# A nanobody against the citrate lyase acyl carrier protein

Our starting design is a 118-residue nanobody that lies across a face of β-strands, and a neighboring loop, on the citrate lyase acyl carrier protein from Enterobacterales. The structures here are models, so read every effect on binding as a prediction rather than a measurement.

The target, possibly one domain of the protein: MAGTLESSDVMIRIGPSSEPGIRLELESLVKQQFGAAIEQVVRETLAKLGVERALVSVDDKGALECILRARVQAAALRAAEQTEIQWSAL

The starting nanobody: EVQLQASGGGLVQPGGSLRLSCAASGISVSAVTTSWYRQAPGKQREVVATIYRRGSTKYQDSVEGRFTISRDMAKNTVYLQMNSLKPEDTAVYFCNAWGTLEEVREYWGQGTQVTVSS

Structure prediction before any mutation:
Amino acid sequence: MAGTLESSDVMIRIGPSSEPGIRLELESLVKQQFGAAIEQVVRETLAKLGVERALVSVDDKGALECILRARVQAAALRAAEQTEIQWSAL
Amino acid sequence: EVQLQASGGGLVQPGGSLRLSCAASGISVSAVTTSWYRQAPGKQREVVATIYRRGSTKYQDSVEGRFTISRDMAKNTVYLQMNSLKPEDTAVYFCNAWGTLEEVREYWGQGTQVTVSS
């Protein structure tokens, strides 16, 4: 295999928010077709983890839904280890 | 060092107009999502308008059609044009920006008072 494939992954970054709610910015190669579905998966995953306020940046290169969920969970757990994100259920 | 300087508040009569400015230094307005918030006495702070990094906008229902958020890349400034002002628009207005340069970081400007009164 020559070269590096960047497509089919997603970068999730999560930080503390001074305001209530999930404040989300989404960039996606497939935003026009799937942006709402991607946003729903992100919000749903965070809600299940009990995250009630956060700044969330999603940079999607066409990730499969299962990858997206895994990346959101990993980012949220890293943010929880660094403490300051409020969790209602963990 | 990132700084946001909000200005342009004042006293106006109902139906009047004001333009708020949020001048940024230390970061480009094209690299961040910028919002105007307001806080009336005794109320929680609320988002009024947002301009995202790629230029799309979102408004609170009560101001849609009256307020316009925009930006000027040459001046590195985000504006809130407020038309058809009502007494319920009276509040301290704040600009907020956030981005993901090294970490997810949030920045606040100082407030600017808007008073709509006869």

Numbering runs sequentially along each chain, with no antibody scheme. The nanobody's CDR1 and CDR2 face two target glutamates: T33, Y52 and R53 meet E25, while R54 pairs with E27. In CDR3, W98 lies over the target's R23, E25 and L55 to S57, T100 meets its R13, and V104 covers R13 to G15 and L55. Farther along, the nanobody's Y37, R45, N96, E106 and W108 engage the target's S18, E19 and R23.

Each design adds substitutions to the best one so far, which we call the current lead.

## Around the target's E25 and R13

We begin with R53K and L101I, which together are predicted to leave binding about the same. Lysine still touches the target's E25 but gives up arginine's salt bridge and backbone hydrogen bond, and the nanobody's T100 loses its backbone hydrogen bond to target R13. Those losses appear tolerable, and the starting design remains the lead.

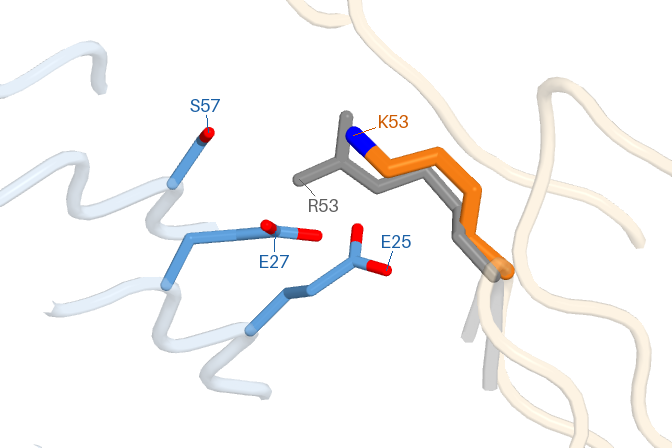
R53K beside target E25, E27 and S57, with the old side chain gray, the new one orange and target residues blue. Throughout, dashed lines are the polar contacts of just the one model drawn; only those that persist from model to model count as bonds in the text.

L101I alone is also expected to make little difference to affinity. Leucine only grazes the target's R13, and isoleucine finds no lasting partner. The backbone bond from T100 disappears again, with no evident cost.

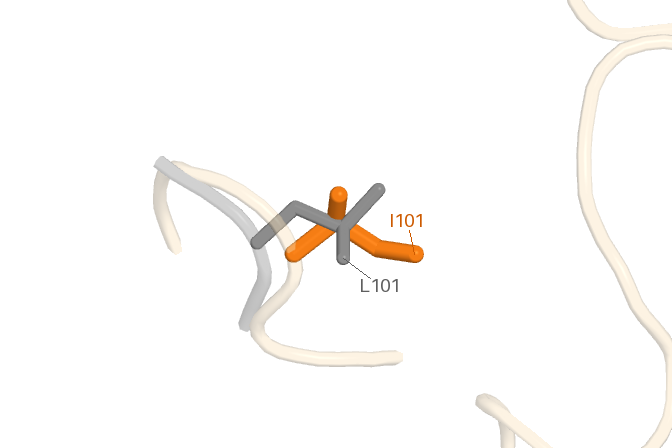
L101I, with no target residue near enough to draw.

The next design combines T33V, T100W and L101D, and is predicted to boost binding. Valine trades threonine's hydrogen bond to target E25 for nonpolar contact. Tryptophan gives up the backbone bond to R13 but spreads across the target's R13, E25 and S57, while D101 just brushes R13. Long charged side chains have aliphatic stems on which a flat ring can rest, so broader coverage is a plausible explanation, though we cannot divide the credit. All three substitutions carry forward.

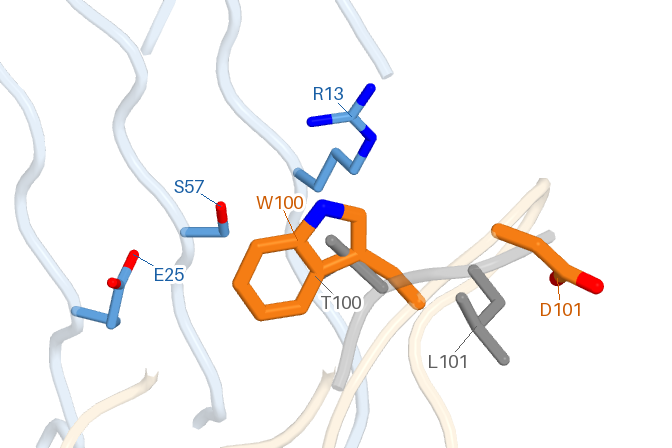
T100W and L101D with target R13, E25 and S57.

With Y52N, we expect enhanced affinity. Tyrosine leans against the target's E25, whereas asparagine hydrogen-bonds to it. A small neutral donor seems to suit this carboxylate, even though the nanobody's R53 loses its salt bridge there. This design becomes the current lead.

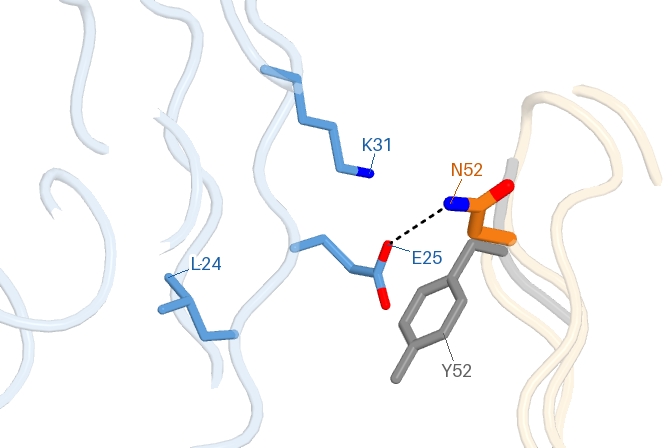
Y52N near target L24, E25 and K31.

## CDR3 across the strands

W98L is predicted to diminish binding sharply. In the lead, tryptophan spans the target's E25, L55, V56 and S57; with leucine, the nanobody has no reliable placement at all. Since nothing else changes, we can infer that hydrophobicity alone is not enough, and that the breadth of the ring probably matters.

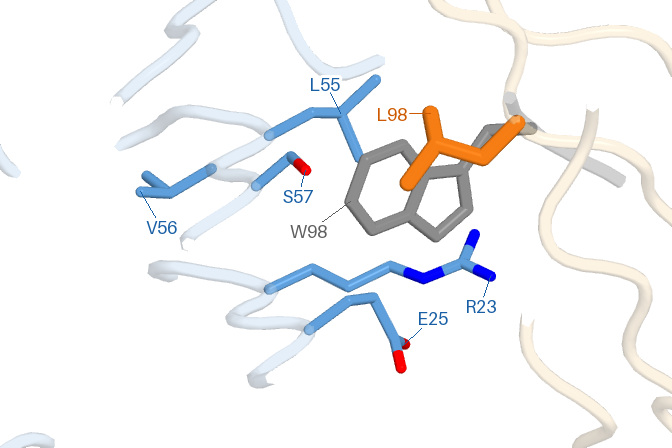
W98L with target R23, E25, L55, V56 and S57.

Now take R54K, V104T and E106M, a combination expected to reduce affinity greatly. The modeled pose becomes uncertain, so we can only reason from the old contacts. R54 by now scarcely reaches target E27. Threonine puts a hydroxyl where V104 covers the target's R13 to G15 and L55, and methionine cannot reproduce E106's salt bridge to R23 or its hydrogen bonds to S18. The CDR3 changes are the likelier culprits.

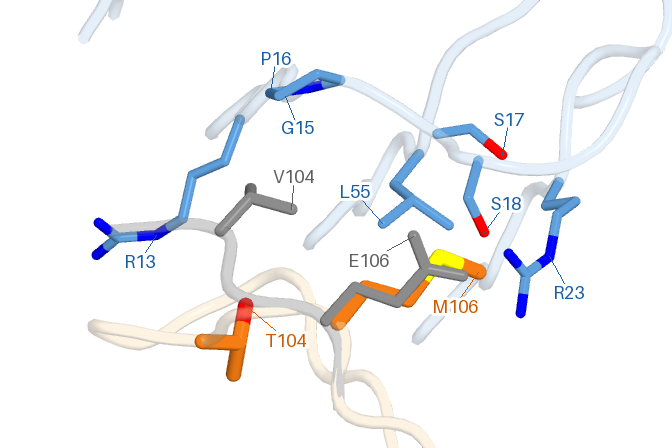
V104T and E106M laid onto the earlier pose, with target R13, G15, S18, R23 and L55.

For N52D, W100T and D101I, the prediction is greatly diminished binding. Aspartate replaces a hydrogen bond to target E25 with a nearby negative charge. Threonine keeps only S57 from tryptophan's footprint on the target, and position 101 has no regular partner before or after. Repulsion and lost coverage may both contribute, and the return of R53's salt bridge to E25 does not compensate.

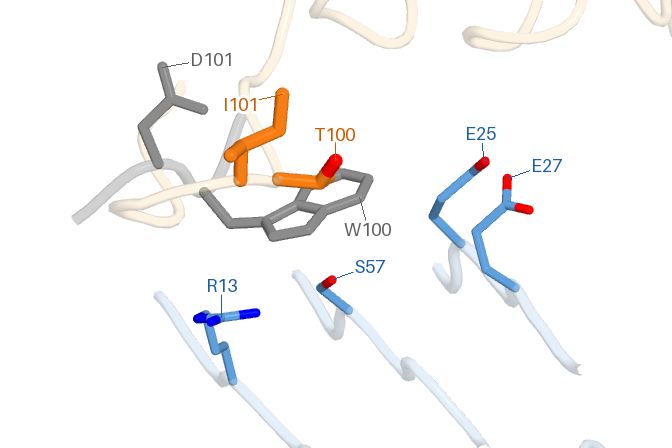
W100T and D101I with target R13, E25, E27 and S57.

## The E27 edge and the neighboring strands

R54L with R105Y is expected to enhance affinity. Neither new side chain holds a contact with the target, and of the old arginines only R54 even skims it, at E27. Elsewhere, the nanobody's W100 extends to E27, and D101 gains a backbone hydrogen bond to target R13. The benefit may come from the loops settling differently, but direct contacts do not explain it. Both substitutions enter the lead, in which R53 pairs with target E27 and N52 only brushes E25 and K31.

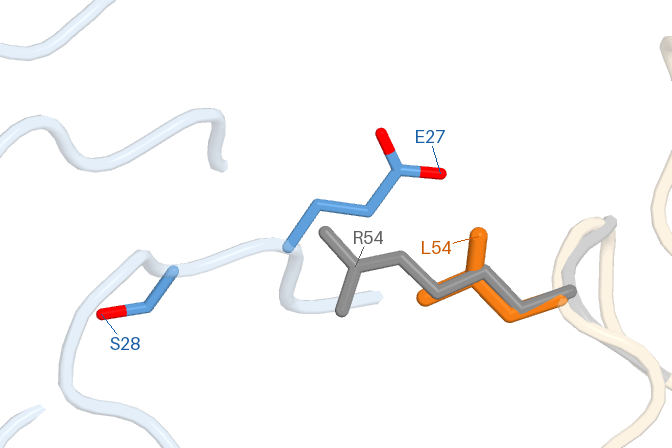
R54L near target E27 and S28.

Pairing V33I with R53V is predicted to diminish binding by a wide margin. Isoleucine rests against target E25 much as valine does, but V53 cannot form the salt bridge to E27. The nanobody's W100 also loses E27, and its V104 loses target G15. The missing charge pair is a natural suspect, though extra bulk at 33 may matter too.

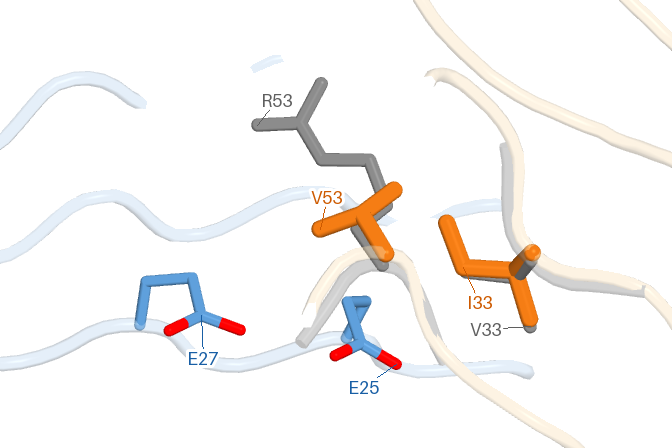
V33I and R53V with target E25 and E27.

V33K, E102W and V104Q together are expected to reduce affinity severely. No dependable pose emerges. Lysine might seem a good partner for target E25, but it is much longer than the valine that sits there. Glutamine brings a polar amide to V104's place by the target's R13, G15 and L55, and tryptophan adds bulk where E102 hardly meets R13. We cannot tell which does the damage.

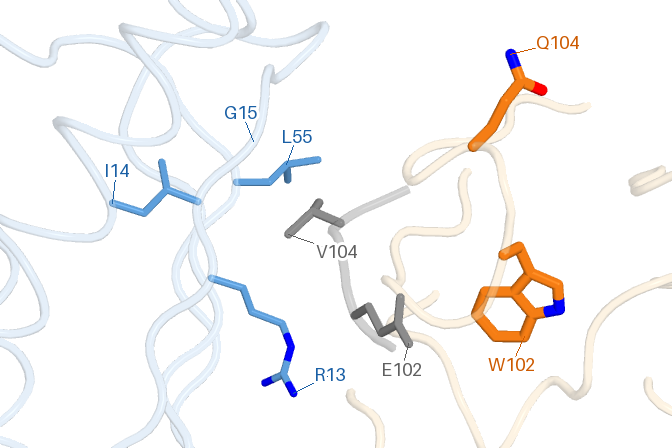
V104Q and E102W laid onto the earlier pose, with target R13, I14, G15 and L55.

A design carrying V33R and W98F is predicted to diminish binding markedly. Arginine does make a salt bridge to target E25 and a hydrogen bond to the backbone of L24, but it also approaches the positive R23. Phenylalanine keeps the target's L55 and V56 while letting go of R23, E25 and S57. A new salt bridge apparently cannot offset nearby repulsion and a smaller ring.

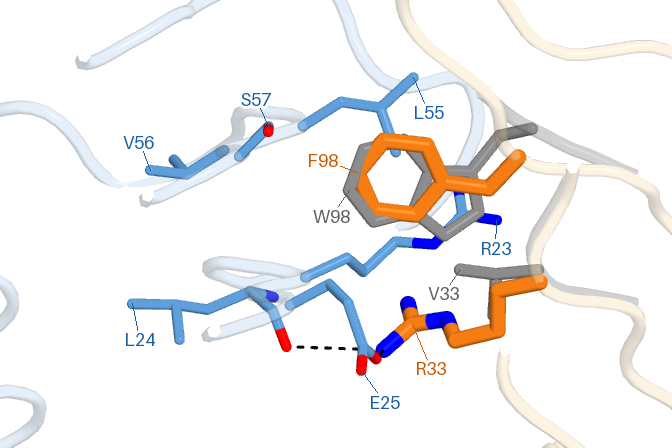
W98F and V33R with target R23, L24, E25 and L55 to S57.

## The CDR3 tip and its neighbors

With W100Y, E103M and V104Q, expected affinity is greatly reduced. Tyrosine retains the target's R13 and S57 and adds a backbone bond to R13, but no longer covers E25 or E27. Q104 loses R13, while M103 removes a negative charge near target E84. The nanobody's N52 and L54 pick up E27, but R53's salt bridge, W98's contact with R23 and D101's backbone bond all go. The rearranged interface seems a poor trade.

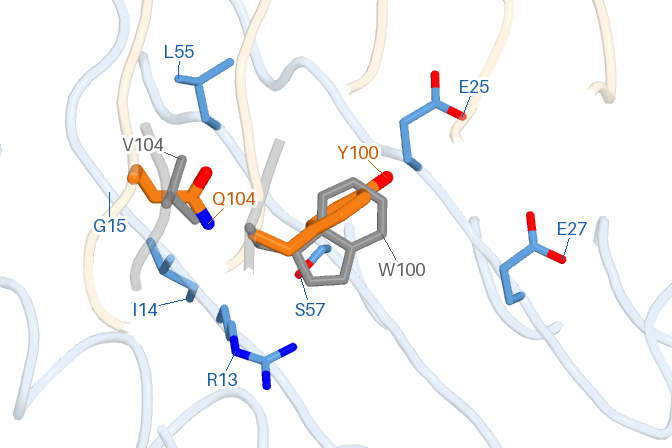
W100Y and V104Q with target R13, G15, E25, E27, L55 and S57.

E103Q on its own is predicted to leave binding essentially unchanged. It removes the apparent repulsion from target E84 and makes no stable contact in its place. That repulsion is therefore probably minor, and the lead keeps its glutamate.

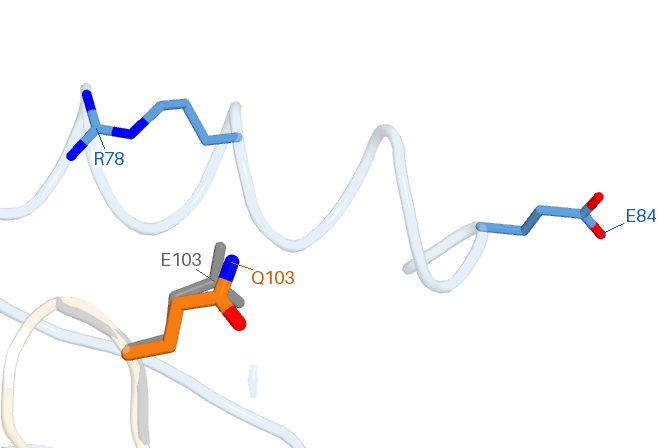
E103Q near target R78 and E84.

Next come V33L, R53Q and W98Y, expected to reduce affinity drastically. The model cannot settle on a placement. Leucine enlarges the side chain against target E25, glutamine lacks the charge to pair with E27, and tyrosine offers a smaller ring to the strands. The result fits the importance of W98 without isolating it.

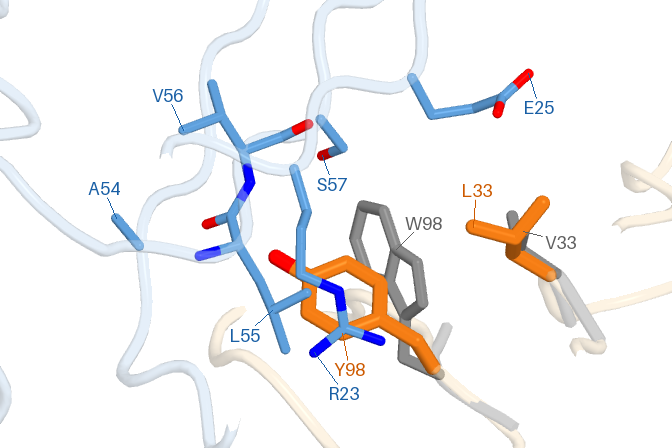
W98Y and V33L laid onto the earlier pose, with target R23, E25 and L55 to S57.

V104M plus E106T is predicted to diminish binding substantially. Methionine keeps the target's R13 and L55, exchanging G15 for I14. Threonine, short and neutral, abandons E106's bonds to target S18 and R23 and only grazes L55. The nanobody's S35 picks up R23, but W98 slips off S57 and W100 off E27. Losing the glutamate's polar network is a likely cause.

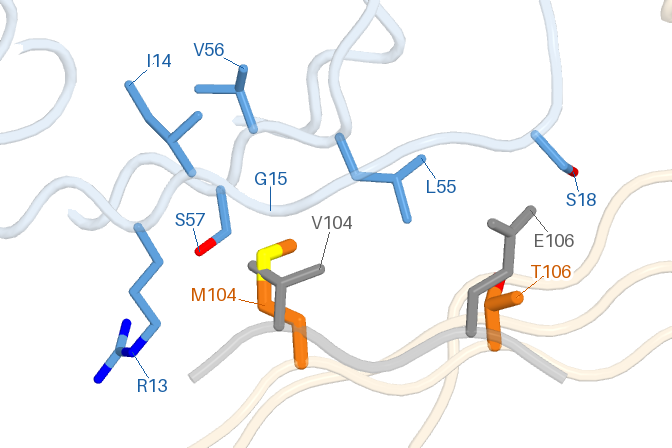
V104M and E106T with target R13, I14, G15, S18 and L55.

## From CDR2 to the L55 strand

Introducing N52K and W100R is expected to reduce affinity steeply. Lysine lies against target E25 without forming a salt bridge. Arginine forfeits tryptophan's coverage of the target's R13, E25, E27 and S57, keeping only a glancing touch on R13, and the nanobody's W98 and V104 lose some contact too. Nearby acids, it seems, do not make a flexible cation a good replacement for a ring.

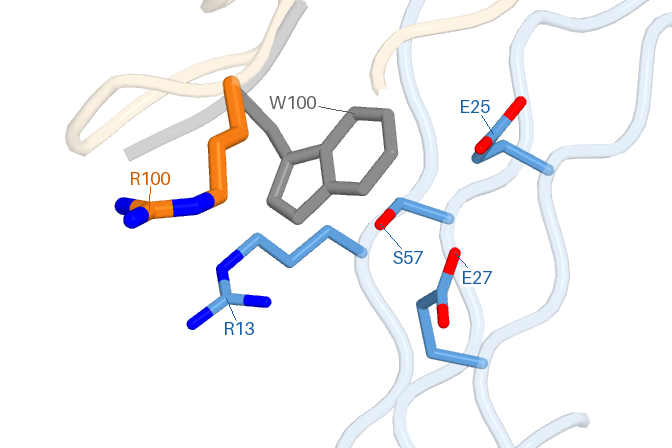
W100R with target R13, E25, E27 and S57.

R53V with D101N is predicted to diminish binding. Asparagine preserves the bond to target R13, which is made through backbone, while valine again forfeits the salt bridge to E27. The nanobody's W100 gains a hydrogen bond to target S57 but leaves E27, and W98 leaves S57. Both designs containing R53V fall behind, which points toward the arginine, although it is never replaced alone.

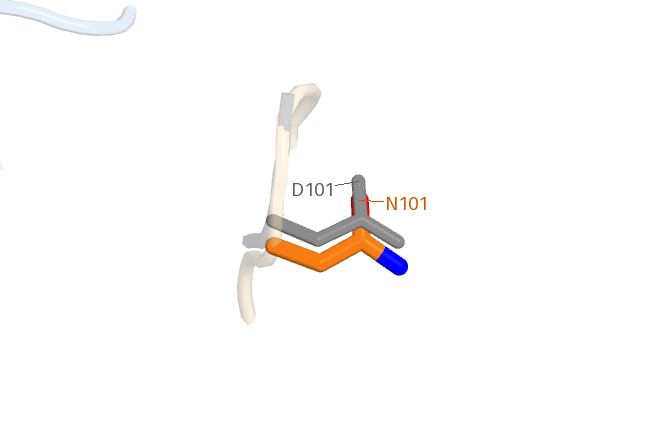
D101N, with no target residue within drawing range.

For W98V and V104I, we expect much reduced affinity. Valine retains only R23 from tryptophan's footprint on the target. Isoleucine reaches toward the vacated V56 and S57, and the nanobody's S35 and W100 find hydrogen bonds to target R23 and D59. However, E106 loses its salt bridge to R23 and Y37 its contact with target E19. The neighbors seem unable to make up for the missing ring.

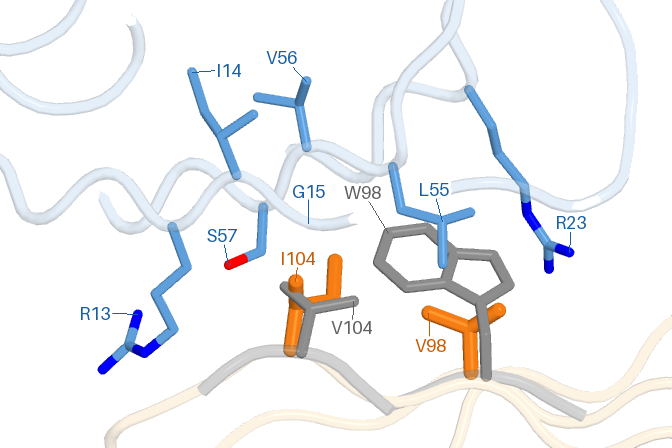
V104I and W98V with target R13 to G15, R23 and L55 to S57.

## The whole interface

The best design overall carries T33V, Y52N, R54L, T100W, L101D and R105Y. It is predicted to bind far better than the start, with a confidently modeled interface.

Its sequence: EVQLQASGGGLVQPGGSLRLSCAASGISVSAVVTSWYRQAPGKQREVVATINRLGSTKYQDSVEGRFTISRDMAKNTVYLQMNSLKPEDTAVYFCNAWGWDEEVYEYWGQGTQVTVSS

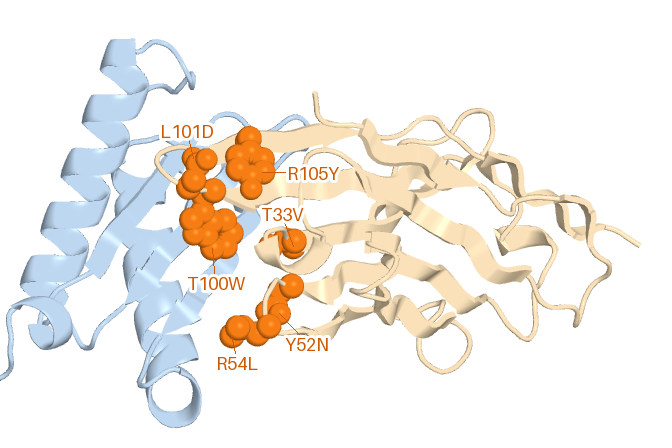
The final complex, with the target pale blue, the nanobody pale orange and side chains that differ from the start as orange spheres.

What does this target want? The predictions favor broad aromatic coverage of its strands: tryptophan at nanobody position 98, over R23, E25 and L55 to S57, and another at 100, over R13, E25, E27 and S57. The evidence is cleanest for 98; position 100 always changes in company.

Around those rings, the models favor compact valines at 33 and 104, a small neutral polar residue at 52, an arginine at 53 for target E27, and a glutamate at 106 for target S18 and R23. Of these, only the change at 52 is tested alone. The nanobody's Y37, R45, N96 and W108 complete the interface at the target's S18, E19 and R23, but are never varied. Positions 101 and 103 look more forgiving.

The predictions argue against shrinking either tryptophan, putting polar side chains at 104, or stripping the charge from 53 or 106. They also caution against placing an acid beside the target's E25, or a long cation at 33, where reaching for E25 can bring it up against R23.